Side-chain preferences of a nanobody modelled against the regulatory protein Btr

An arginine, long and positively charged, sat on a strand beside a mostly helical site on the transcriptional regulatory protein Btr from Streptomycetaceae. That site was the target of a 118-residue nanobody. All structures and binding outcomes described here were computational estimates, and none was measured.

Target sequence: MDARKFTERIAYRIRQDEHDLQGVTVLRGEHVYNCAETDRNVYFVKSGQVKTVMVTASGKRCLLDLYLPGHIFGELCLTSTRRTDTAVAMTDTELVRISHRRLLRILDREGLLENFTAHLTDRLAEQQRIIADLVTMESEMRLAARLLQLSHRFGQRCDRGMVISARLTQEELAEMVGTTRSRVGYFLKSFREAGLLESSRGSIIINQPNLASYVGERLALSGGLV

Starting nanobody: QVQLVESGGGLVQAGGSLRLSCAASGSISNILLSGWYRQAPGKERELVAAIDTDDDRTYYADSVKGRFTISRDNAKNTVYLQMNSLKPEDTAVYYCAAFELRLLRFYWGQGTQVTVSS

Modelled complex:
């Protein structure tokens, strides 16, 4: 199964059907949907950037995932009518809103059900990796592993490495990894000094071989997952 | 599991050439990078060259740029290291490596000795 083909193919078809679908504009910081709301729509990102979060009663935030142009999100609506997370526009964002029923019709019409299943399975495997990291790794290692993953999912090639296209603050990285902003700052400085990444105008450029070596060697010393 | 089988090492005169091969088998999905590391006696293992398995982007250590070329034959799941203009300083055990992103784990070949005599 080819989850990458799903993203490309669904984006192409949504753009072809765009005239018949509802456009939604969400300004930076506004919510696409909120936890506990009844919402059975899937969203396609035309432009901008969205994050999904959970917020505890104490106000602590967990950043669950990121979505860039060409991605869809909100697919839990296929099996549930209430949201368990909140989707927030990170920049001024243009979306296409697609009912769960309309999404299923598109998948059937375009023969994309197997590709969609592969997409969901790949997302599940990624979440399992994140859960394992939370249980078995210290926060420095969790940040390194997540940066490597982000460079693979959202990276664009440049002469010096893979630029992570998603714009993430140190606070957002801390919410993703489960640590503090100050510790993220410290770890990023350490990684730069070790040649694992560079910073350029708010972007992070990953040296994938060096970062992979860092992660793999430290996991081997700690007994790593098999 | 990924299994890596290396070949092509040996003894060569300075200025000569060798070509290393690394055949991969097993569950090769989710390999982010394939490459070659080397370890000389008394030194730490170092990256020599790497290749991205999606788009074949290459990376080289400064000490080998212009002399070594990494390449990949996707149909055979084989990675090559063409080593030209060899120097005595290139003498080391060369290890094929693959990095699996999902498990954050390296798989290593058994190593092949490259010896460059003056």
């Amino acid at each position: 199964m080819d989850a990458r083909k799903f993203t490309e193919r669904i984006a192409y078809r949504i753009r072809q059907d765009e005239h018949d679908l509802q456009g939604v504009t969400v300004l930076r910081g506004e919510h696409v949907y909120n936890c506990a709301e009844t919402d059975r729509n899937v969203y396609f990102v035309k432009s901008g950037q969205v994050k999904t979060v959970m917020v505890t009663a104490s106000g602590k935030r967990c950043l669950l995932d990121l979505y860039l142009p060409g991605h869809i999100f909100g697919e839990l609506c296929l099996t549930s009518t209430r949201r368990t997370d909140t989707a927030v526009a990170m920049t001024d964002t243009e979306l296409v809103r697609i009912s769960h029923r309309r999404l299923l019709r598109i998948l059937d019409r375009e023969g994309l059900l197997e590709n969609f299943t592969a997409h969901l399975t790949d997302r599940l495997a990624e979440q399992q990796r994140i859960i394992a990291d939370l249980v078995t790794m210290e926060s420095e290692m969790r940040l390194a592993a997540r940066l490597l993953q982000l460079s693979h999912r959202f990276g664009q090639r440049c002469d010096r490495g893979m630029v992570i296209s998603a714009r993430l603050t140190q606070e957002e990285l801390a919410e993703m990894v489960g640590t503090t902003r100050s510790r993220v700052g410290y770890f990023l400085k350490s990684f730069r000094e070790a040649g694992l990444l560079e910073s350029s105008r708010g972007s992070i450029i990953i040296n994938q071989p060096n970062l992979a070596s860092y992660v793999g060697e430290r996991l081997a010393l700690s007994g790593g997952l098999v | 599991q990924v299994q890596l089988v290396e070949s092509g090492g040996g003894l060569v005169q300075a200025g000569g050439s060798l070509r290393l091969s690394c055949a991969a088998s097993g569950s090769i999905s989710n390999i982010l990078l394939s490459g070659w590391y080397r370890q000389a006696p008394g030194k730490e293992r170092e990256l020599v060259a790497a290749i991205d398995t999606d788009d074949d982007r290459t990376y080289y250590a400064d000490s080998v740029k212009g002399r070594f070329t990494i390449s990949r034959d996707n149909a055979k799941n084989t990675v090559y290291l063409q080593m030209n203009s060899l120097k005595p300083e290139d003498t080391a055990v060369y290890y094929c490596a693959a990095f699996e992103l999902r498990l954050l784990r390296f798989y290593w070949g058994q190593g092949t000795q490259v010896t460059v005599s003056s």

Residues are numbered sequentially along each chain, without an antibody numbering scheme. The arginine was target Arg157, which faced the binder's CDR2 loop. CDR1 lay against target Leu148, His152, Gln208 and Pro209, while CDR3 spread across the helices. Each step made one or two swaps in the reference, the best binder up to that point.

The first step paired Asp54Asn in CDR2 with Phe106Leu in CDR3, and the predicted change in binding was negligible. Asn54 gave up the salt bridge to target Arg4. Leu106 kept target Gly216 but lost Ala212 and Ser213, and framework Tyr37 lost its hydrogen bond to target Ser213. The contacts did not explain why these losses were tolerated. The starting design remained the reference.

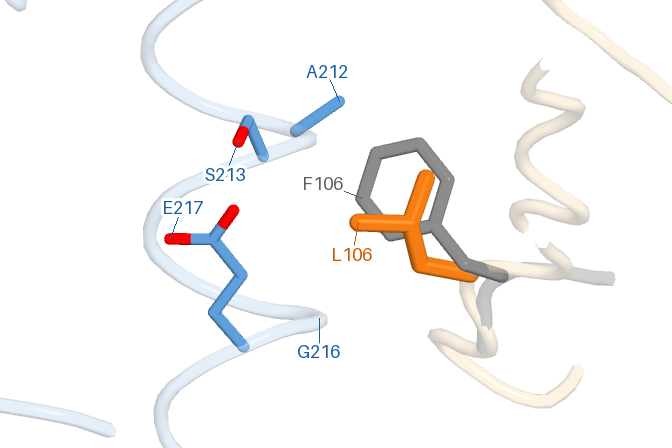
Phe106Leu near target Ala212, Ser213 and Gly216, with the old side chain in gray, the new one in orange and target residues in blue. In every panel, a dashed line is a polar contact in that particular model; the text goes by what most predictions agree on, which may be fewer bonds.

Leu33Asn, in CDR1, yielded a much looser binder in the prediction and was dropped. Leucine had packed against target Gln208 and Pro209, which asparagine only grazed. A proline ring offers a nonpolar surface, and the polar amide was probably a poor cover for it.

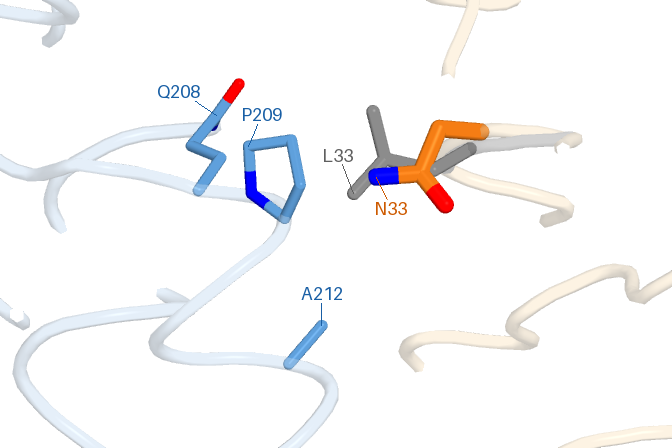
Leu33Asn near target Gln208, Pro209 and Ala212.

The model estimated that Asn30Thr, also in CDR1, left binding about the same. Neither side chain made lasting contact with the target, which plausibly accounted for the indifference. The reference kept Asn30.

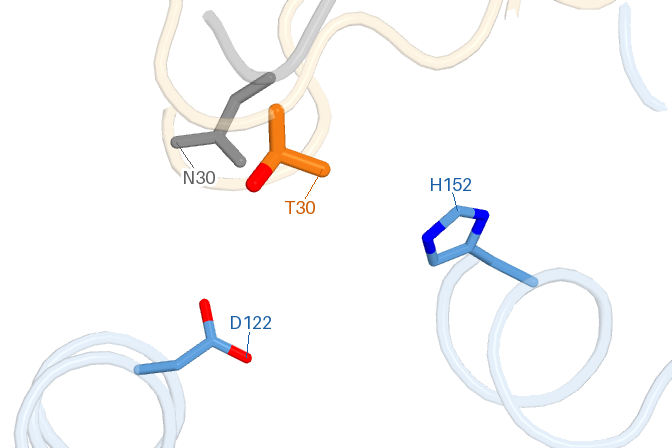
Asn30Thr with target Asp122 and His152.

With Tyr59Lys in CDR2 and Leu103Phe in CDR3, the binder was expected to bind far more loosely. Tyr59 had rested on target Pro209, and the backbone of Leu103 had hydrogen-bonded to target Arg129. The variant could not be placed reliably on the target, so its contacts were unknown and neither swap could be singled out. Both were dropped.

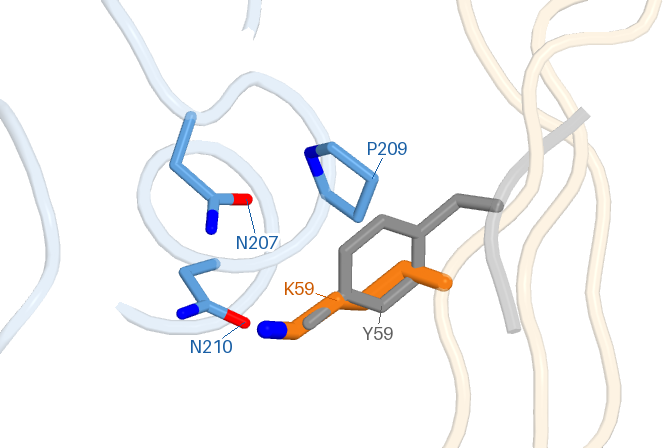
Tyr59Lys near target Asn207, Pro209 and Asn210.

The CDR2 variant carrying Asp54Glu and Arg57Asn was predicted to bind more tightly than the reference. The longer Glu54 kept the salt bridge to target Arg4 and added a hydrogen bond to His152. Asn57 surrendered the arginine's hydrogen bonds to the target backbone at Cys158 and Gly161, but formed one to Arg157, as did binder Tyr59. Better reach at 54 and removal of a positive charge beside Arg157 could each have helped. Both swaps entered the reference.

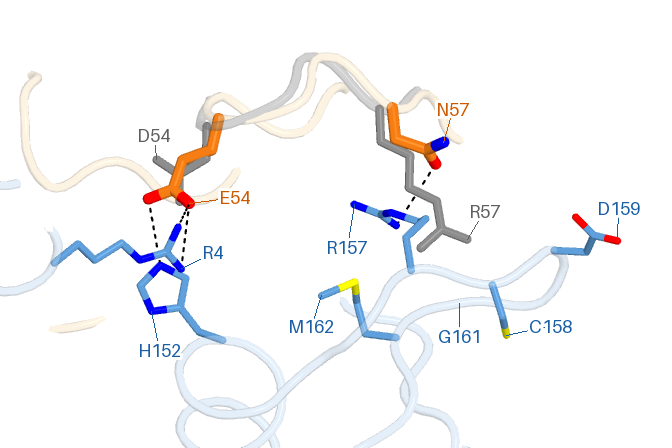
Arg57Asn and Asp54Glu with target Arg4, His152, Arg157, Cys158 and Gly161.

For Asp55Gly, in CDR2, the computed change in binding was negligible. Glycine lost the salt bridge to target Arg157, and a neighbouring bridge from binder Asp52 to the same arginine also went. Binder Leu32 and Leu47 gained packing on target Leu148 and Pro209, respectively, perhaps in compensation. The reference stood.

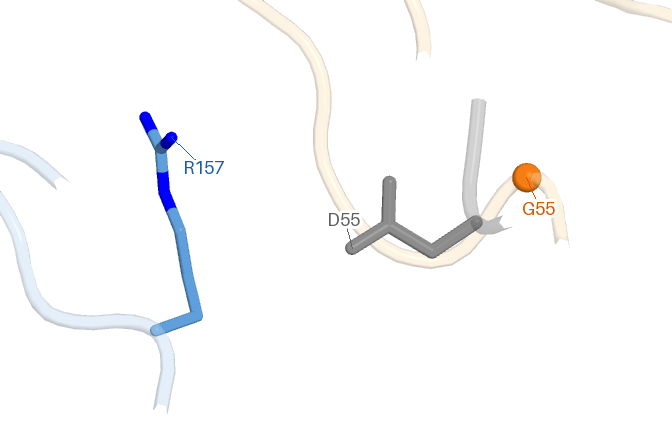
Asp55Gly beside target Arg157.

Asp52Tyr and Glu54Asp, applied together in CDR2, yielded a binder modelled as equivalent to the reference. Tyr52 traded its predecessor's salt bridge for packing on target Arg157, Gln208 and Pro209 and a hydrogen bond to Gln208. Asp54 held target Arg4 but no longer reached His152. A gain may have offset a loss, or both swaps may have mattered little. Neither was retained.

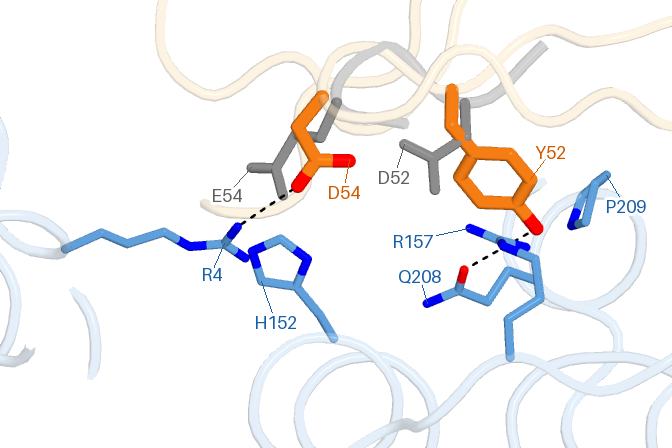
Asp52Tyr and Glu54Asp with target Arg4, His152, Arg157, Gln208 and Pro209.

The model estimated that Leu33Val with Asn57Asp greatly diminished binding. The shorter valine scarcely reached target Gln208 and Pro209. Asp57 formed a salt bridge to target Arg157, while binder Asp55 lost its own. The earlier result with asparagine made position 33 the likelier cause, suggesting a need for leucine's length as well as its nonpolar character, although this pair could not establish that. Both were discarded.

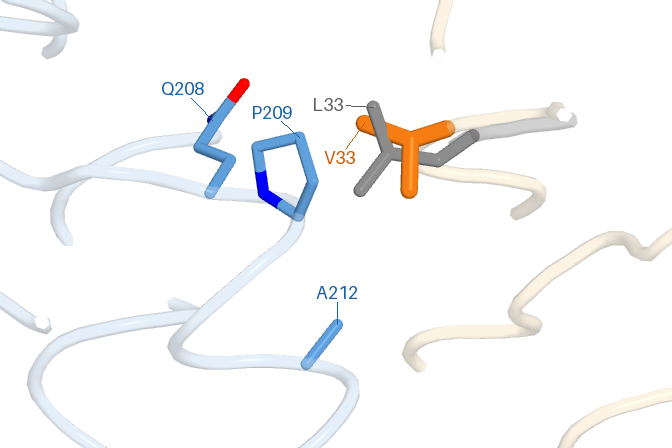
Leu33Val near target Gln208, Pro209 and Ala212.

Once Ala50Leu in CDR2 and Phe99Tyr in CDR3 were introduced, the binder was predicted to hold the target much more loosely. Leu50 still touched target Pro209, but binder Leu33 lost both Gln208 and Pro209, possibly crowded out by the added bulk. Tyr99 kept target Ala212 and lost Leu148, a nonpolar neighbour that may have suited the hydroxyl poorly. A new salt bridge from binder Arg102 to target Glu126 did not make up the difference, and the pair was dropped.

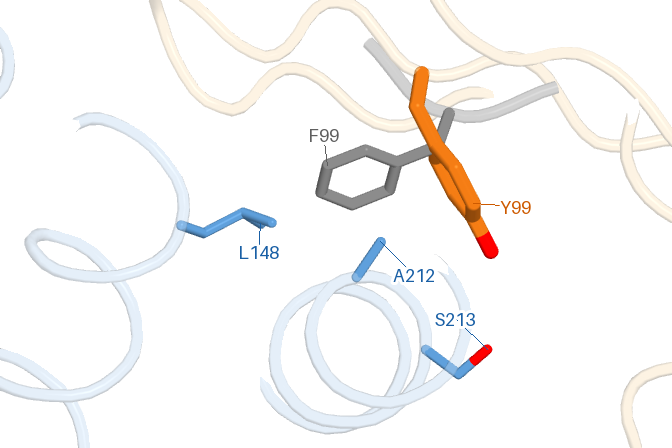
Phe99Tyr with target Leu148, Ala212 and Ser213.

For Tyr59Phe with Phe106Tyr, the computed change in binding was a large decrease. Phe59 stayed on target Pro209 but lacked the hydroxyl to bond with Arg157. Tyr106 gained a hydrogen bond to target Ser213 and lost Gly216. Binder Asp52 and Glu54 also lost their salt bridges, suggesting a wider disturbance of CDR2 that either swap might have caused. The reference was unchanged.

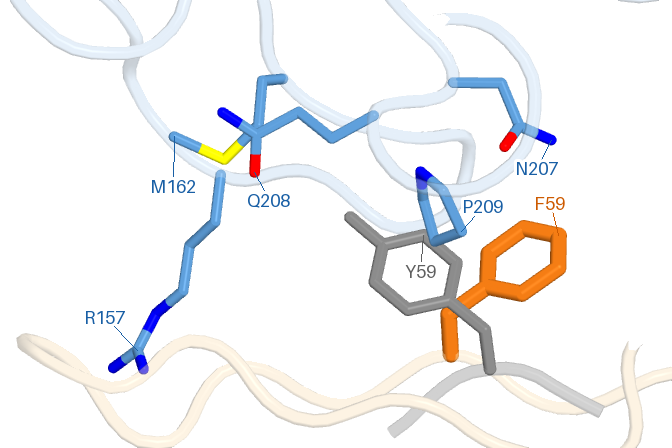
Tyr59Phe with target Arg157, Asn207 and Pro209.

Asp55Thr yielded a binder of about the same predicted strength. Threonine lost the salt bridge to target Arg157 and only brushed Met162, while binder Leu32 and Leu47 again gained packing. Together with the glycine result, this implied that the charge at 55 was dispensable. Asp55 stayed in the reference.

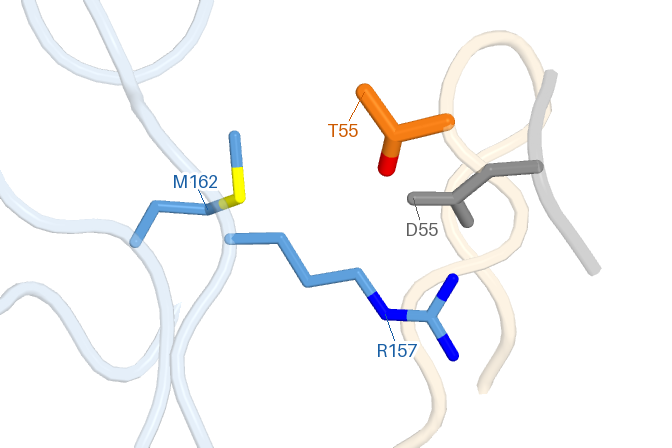
Asp55Thr near target Arg157 and Met162.

The model estimated that Phe99Asn with Leu104Val, both in CDR3, sharply reduced binding. Asn99 lost target Leu148 and hardly met Ala212. Val104 left target Val215 and Leu219, lying instead against Ala145 and Gln149, with a backbone hydrogen bond to Arg129. Both smaller side chains probably left nonpolar helix surface poorly covered, though their shares could not be separated. Neither was kept.

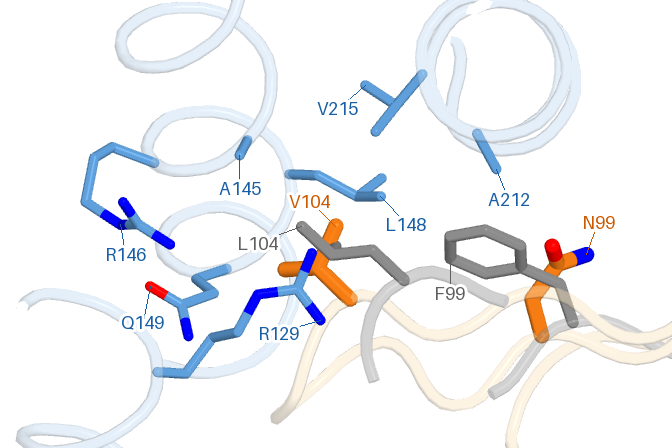
Leu104Val and Phe99Asn with target Arg129, Ala145, Leu148, Gln149, Ala212 and Val215.

With Leu101Ser in CDR3, the binder was expected to bind far more weakly, and the swap was discarded. Leucine had lain across target Leu148, Gln149 and His152, whereas the serine variant had no dependable placement. Since this swap came alone, it suggested that the leucine was an anchor for which a small polar side chain could not substitute.

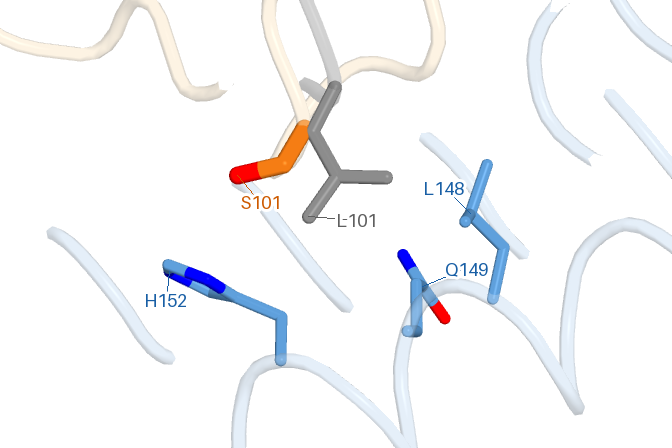
Leu101Ser with target Leu148, Gln149 and His152.

The Asn57Glu variant was predicted to be on par with the reference. Glutamate lay against target Arg157 but lost the hydrogen bond and formed no salt bridge. An opposite charge near the arginine was evidently not enough to bring a gain, and Asn57 remained.

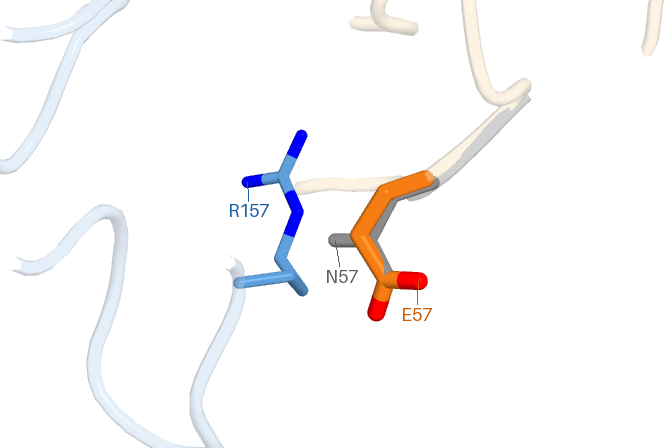
Asn57Glu beside target Arg157.

For Tyr59Leu with Leu101Ile, the modelled change in binding was a steep decrease. Leu59 retained target Pro209 but could not hydrogen-bond to Arg157. Ile101 kept target Leu148 while losing Gln149 and His152, perhaps because branching close to the backbone altered its reach. Either loss could have been responsible, and both swaps were dropped.

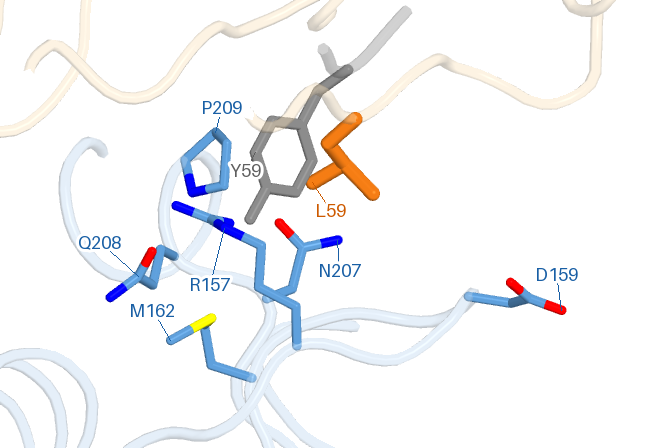
Tyr59Leu with target Arg157, Asn207 and Pro209.

Asp55Glu and Leu104Trp together yielded a far looser binder in the prediction. Glu55 had no stable contact. Trp104 kept the leucine's partners, added target Met137, Ala145, Leu148 and Gln149, and hydrogen-bonded to Asp133, but binder Leu101 lost Gln149. Because position 55 had tolerated other swaps, the bulky indole was the likelier cause, perhaps through crowding, despite its broader contact. The reference stood.

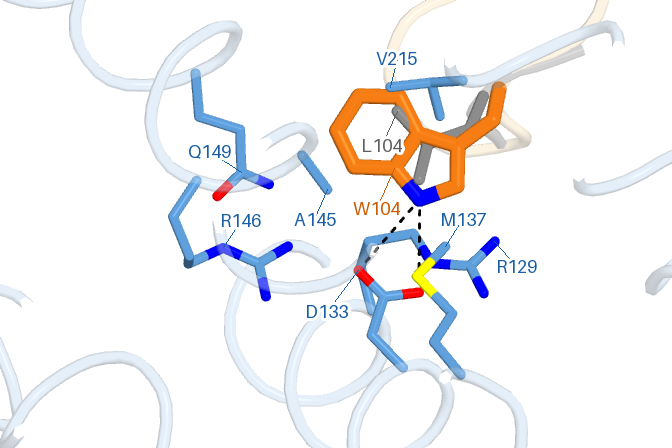
Leu104Trp with target Arg129, Asp133, Met137, Ala145, Gln149 and Val215.

The model estimated that Asn57Phe strengthened binding. Phenylalanine gave up the hydrogen bond to target Arg157 but packed against both Arg157 and Asp159, and binder Tyr59 gained contact with target Asn207. An aromatic face can pair favorably with an arginine's cationic group, which may explain a gain that glutamate had not provided. This variant became the reference.

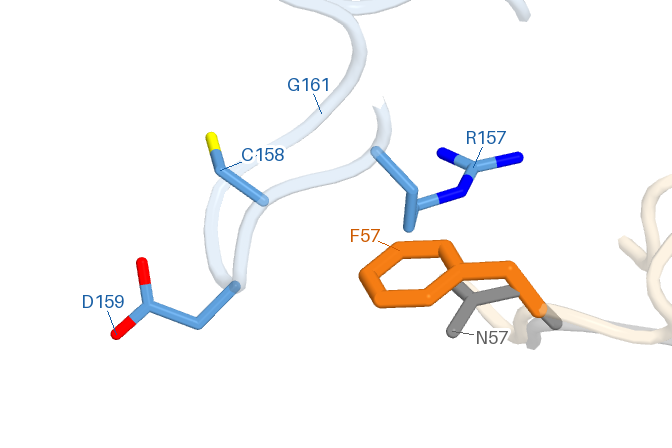
Asn57Phe with target Arg157, Cys158, Asp159 and Gly161.

That design was the best overall. It differed from the start by Asp54Glu and Arg57Phe, had a confidently modelled interface, and was predicted to bind far more tightly than the starting nanobody.

Final nanobody: QVQLVESGGGLVQAGGSLRLSCAASGSISNILLSGWYRQAPGKERELVAAIDTEDDFTYYADSVKGRFTISRDNAKNTVYLQMNSLKPEDTAVYYCAAFELRLLRFYWGQGTQVTVSS

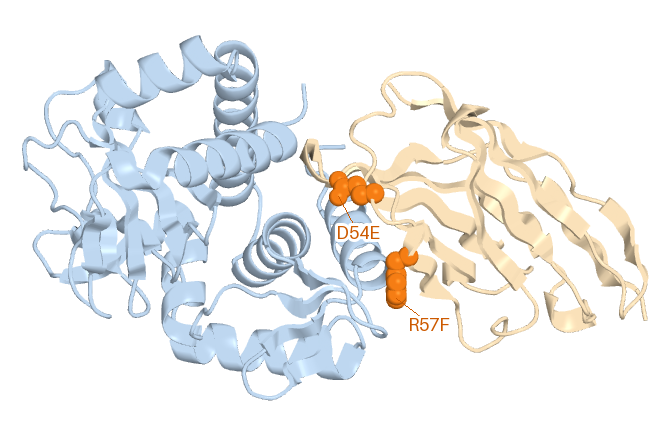
The whole final complex, with the target in pale blue, the binder in pale orange and the side chains that differ from the start as orange spheres.

Taken together, the predictions favored well-fitted nonpolar side chains on the target's helices. The clearest cases were binder Leu33 against target Gln208 and Pro209, and Leu101 across target Leu148, Gln149 and His152. Evidence from paired swaps also supported keeping a small Ala50 beside target Pro209, Phe99 on Leu148 and Ala212, and Leu104 on Val215 and Leu219.

Around target Arg157, the predictions favored an aromatic ring at binder position 57 and, less certainly, Tyr59 with its hydroxyl. Glu54 bridged target Arg4 and His152, though its benefit was never isolated. Binder positions 30 and 55 appeared permissive. The predictions argued against small or polar replacements for the anchoring leucines and, more tentatively, against extra bulk at 50 or 104. Neither an added salt bridge nor a broader contact surface was enough to ensure tighter predicted binding.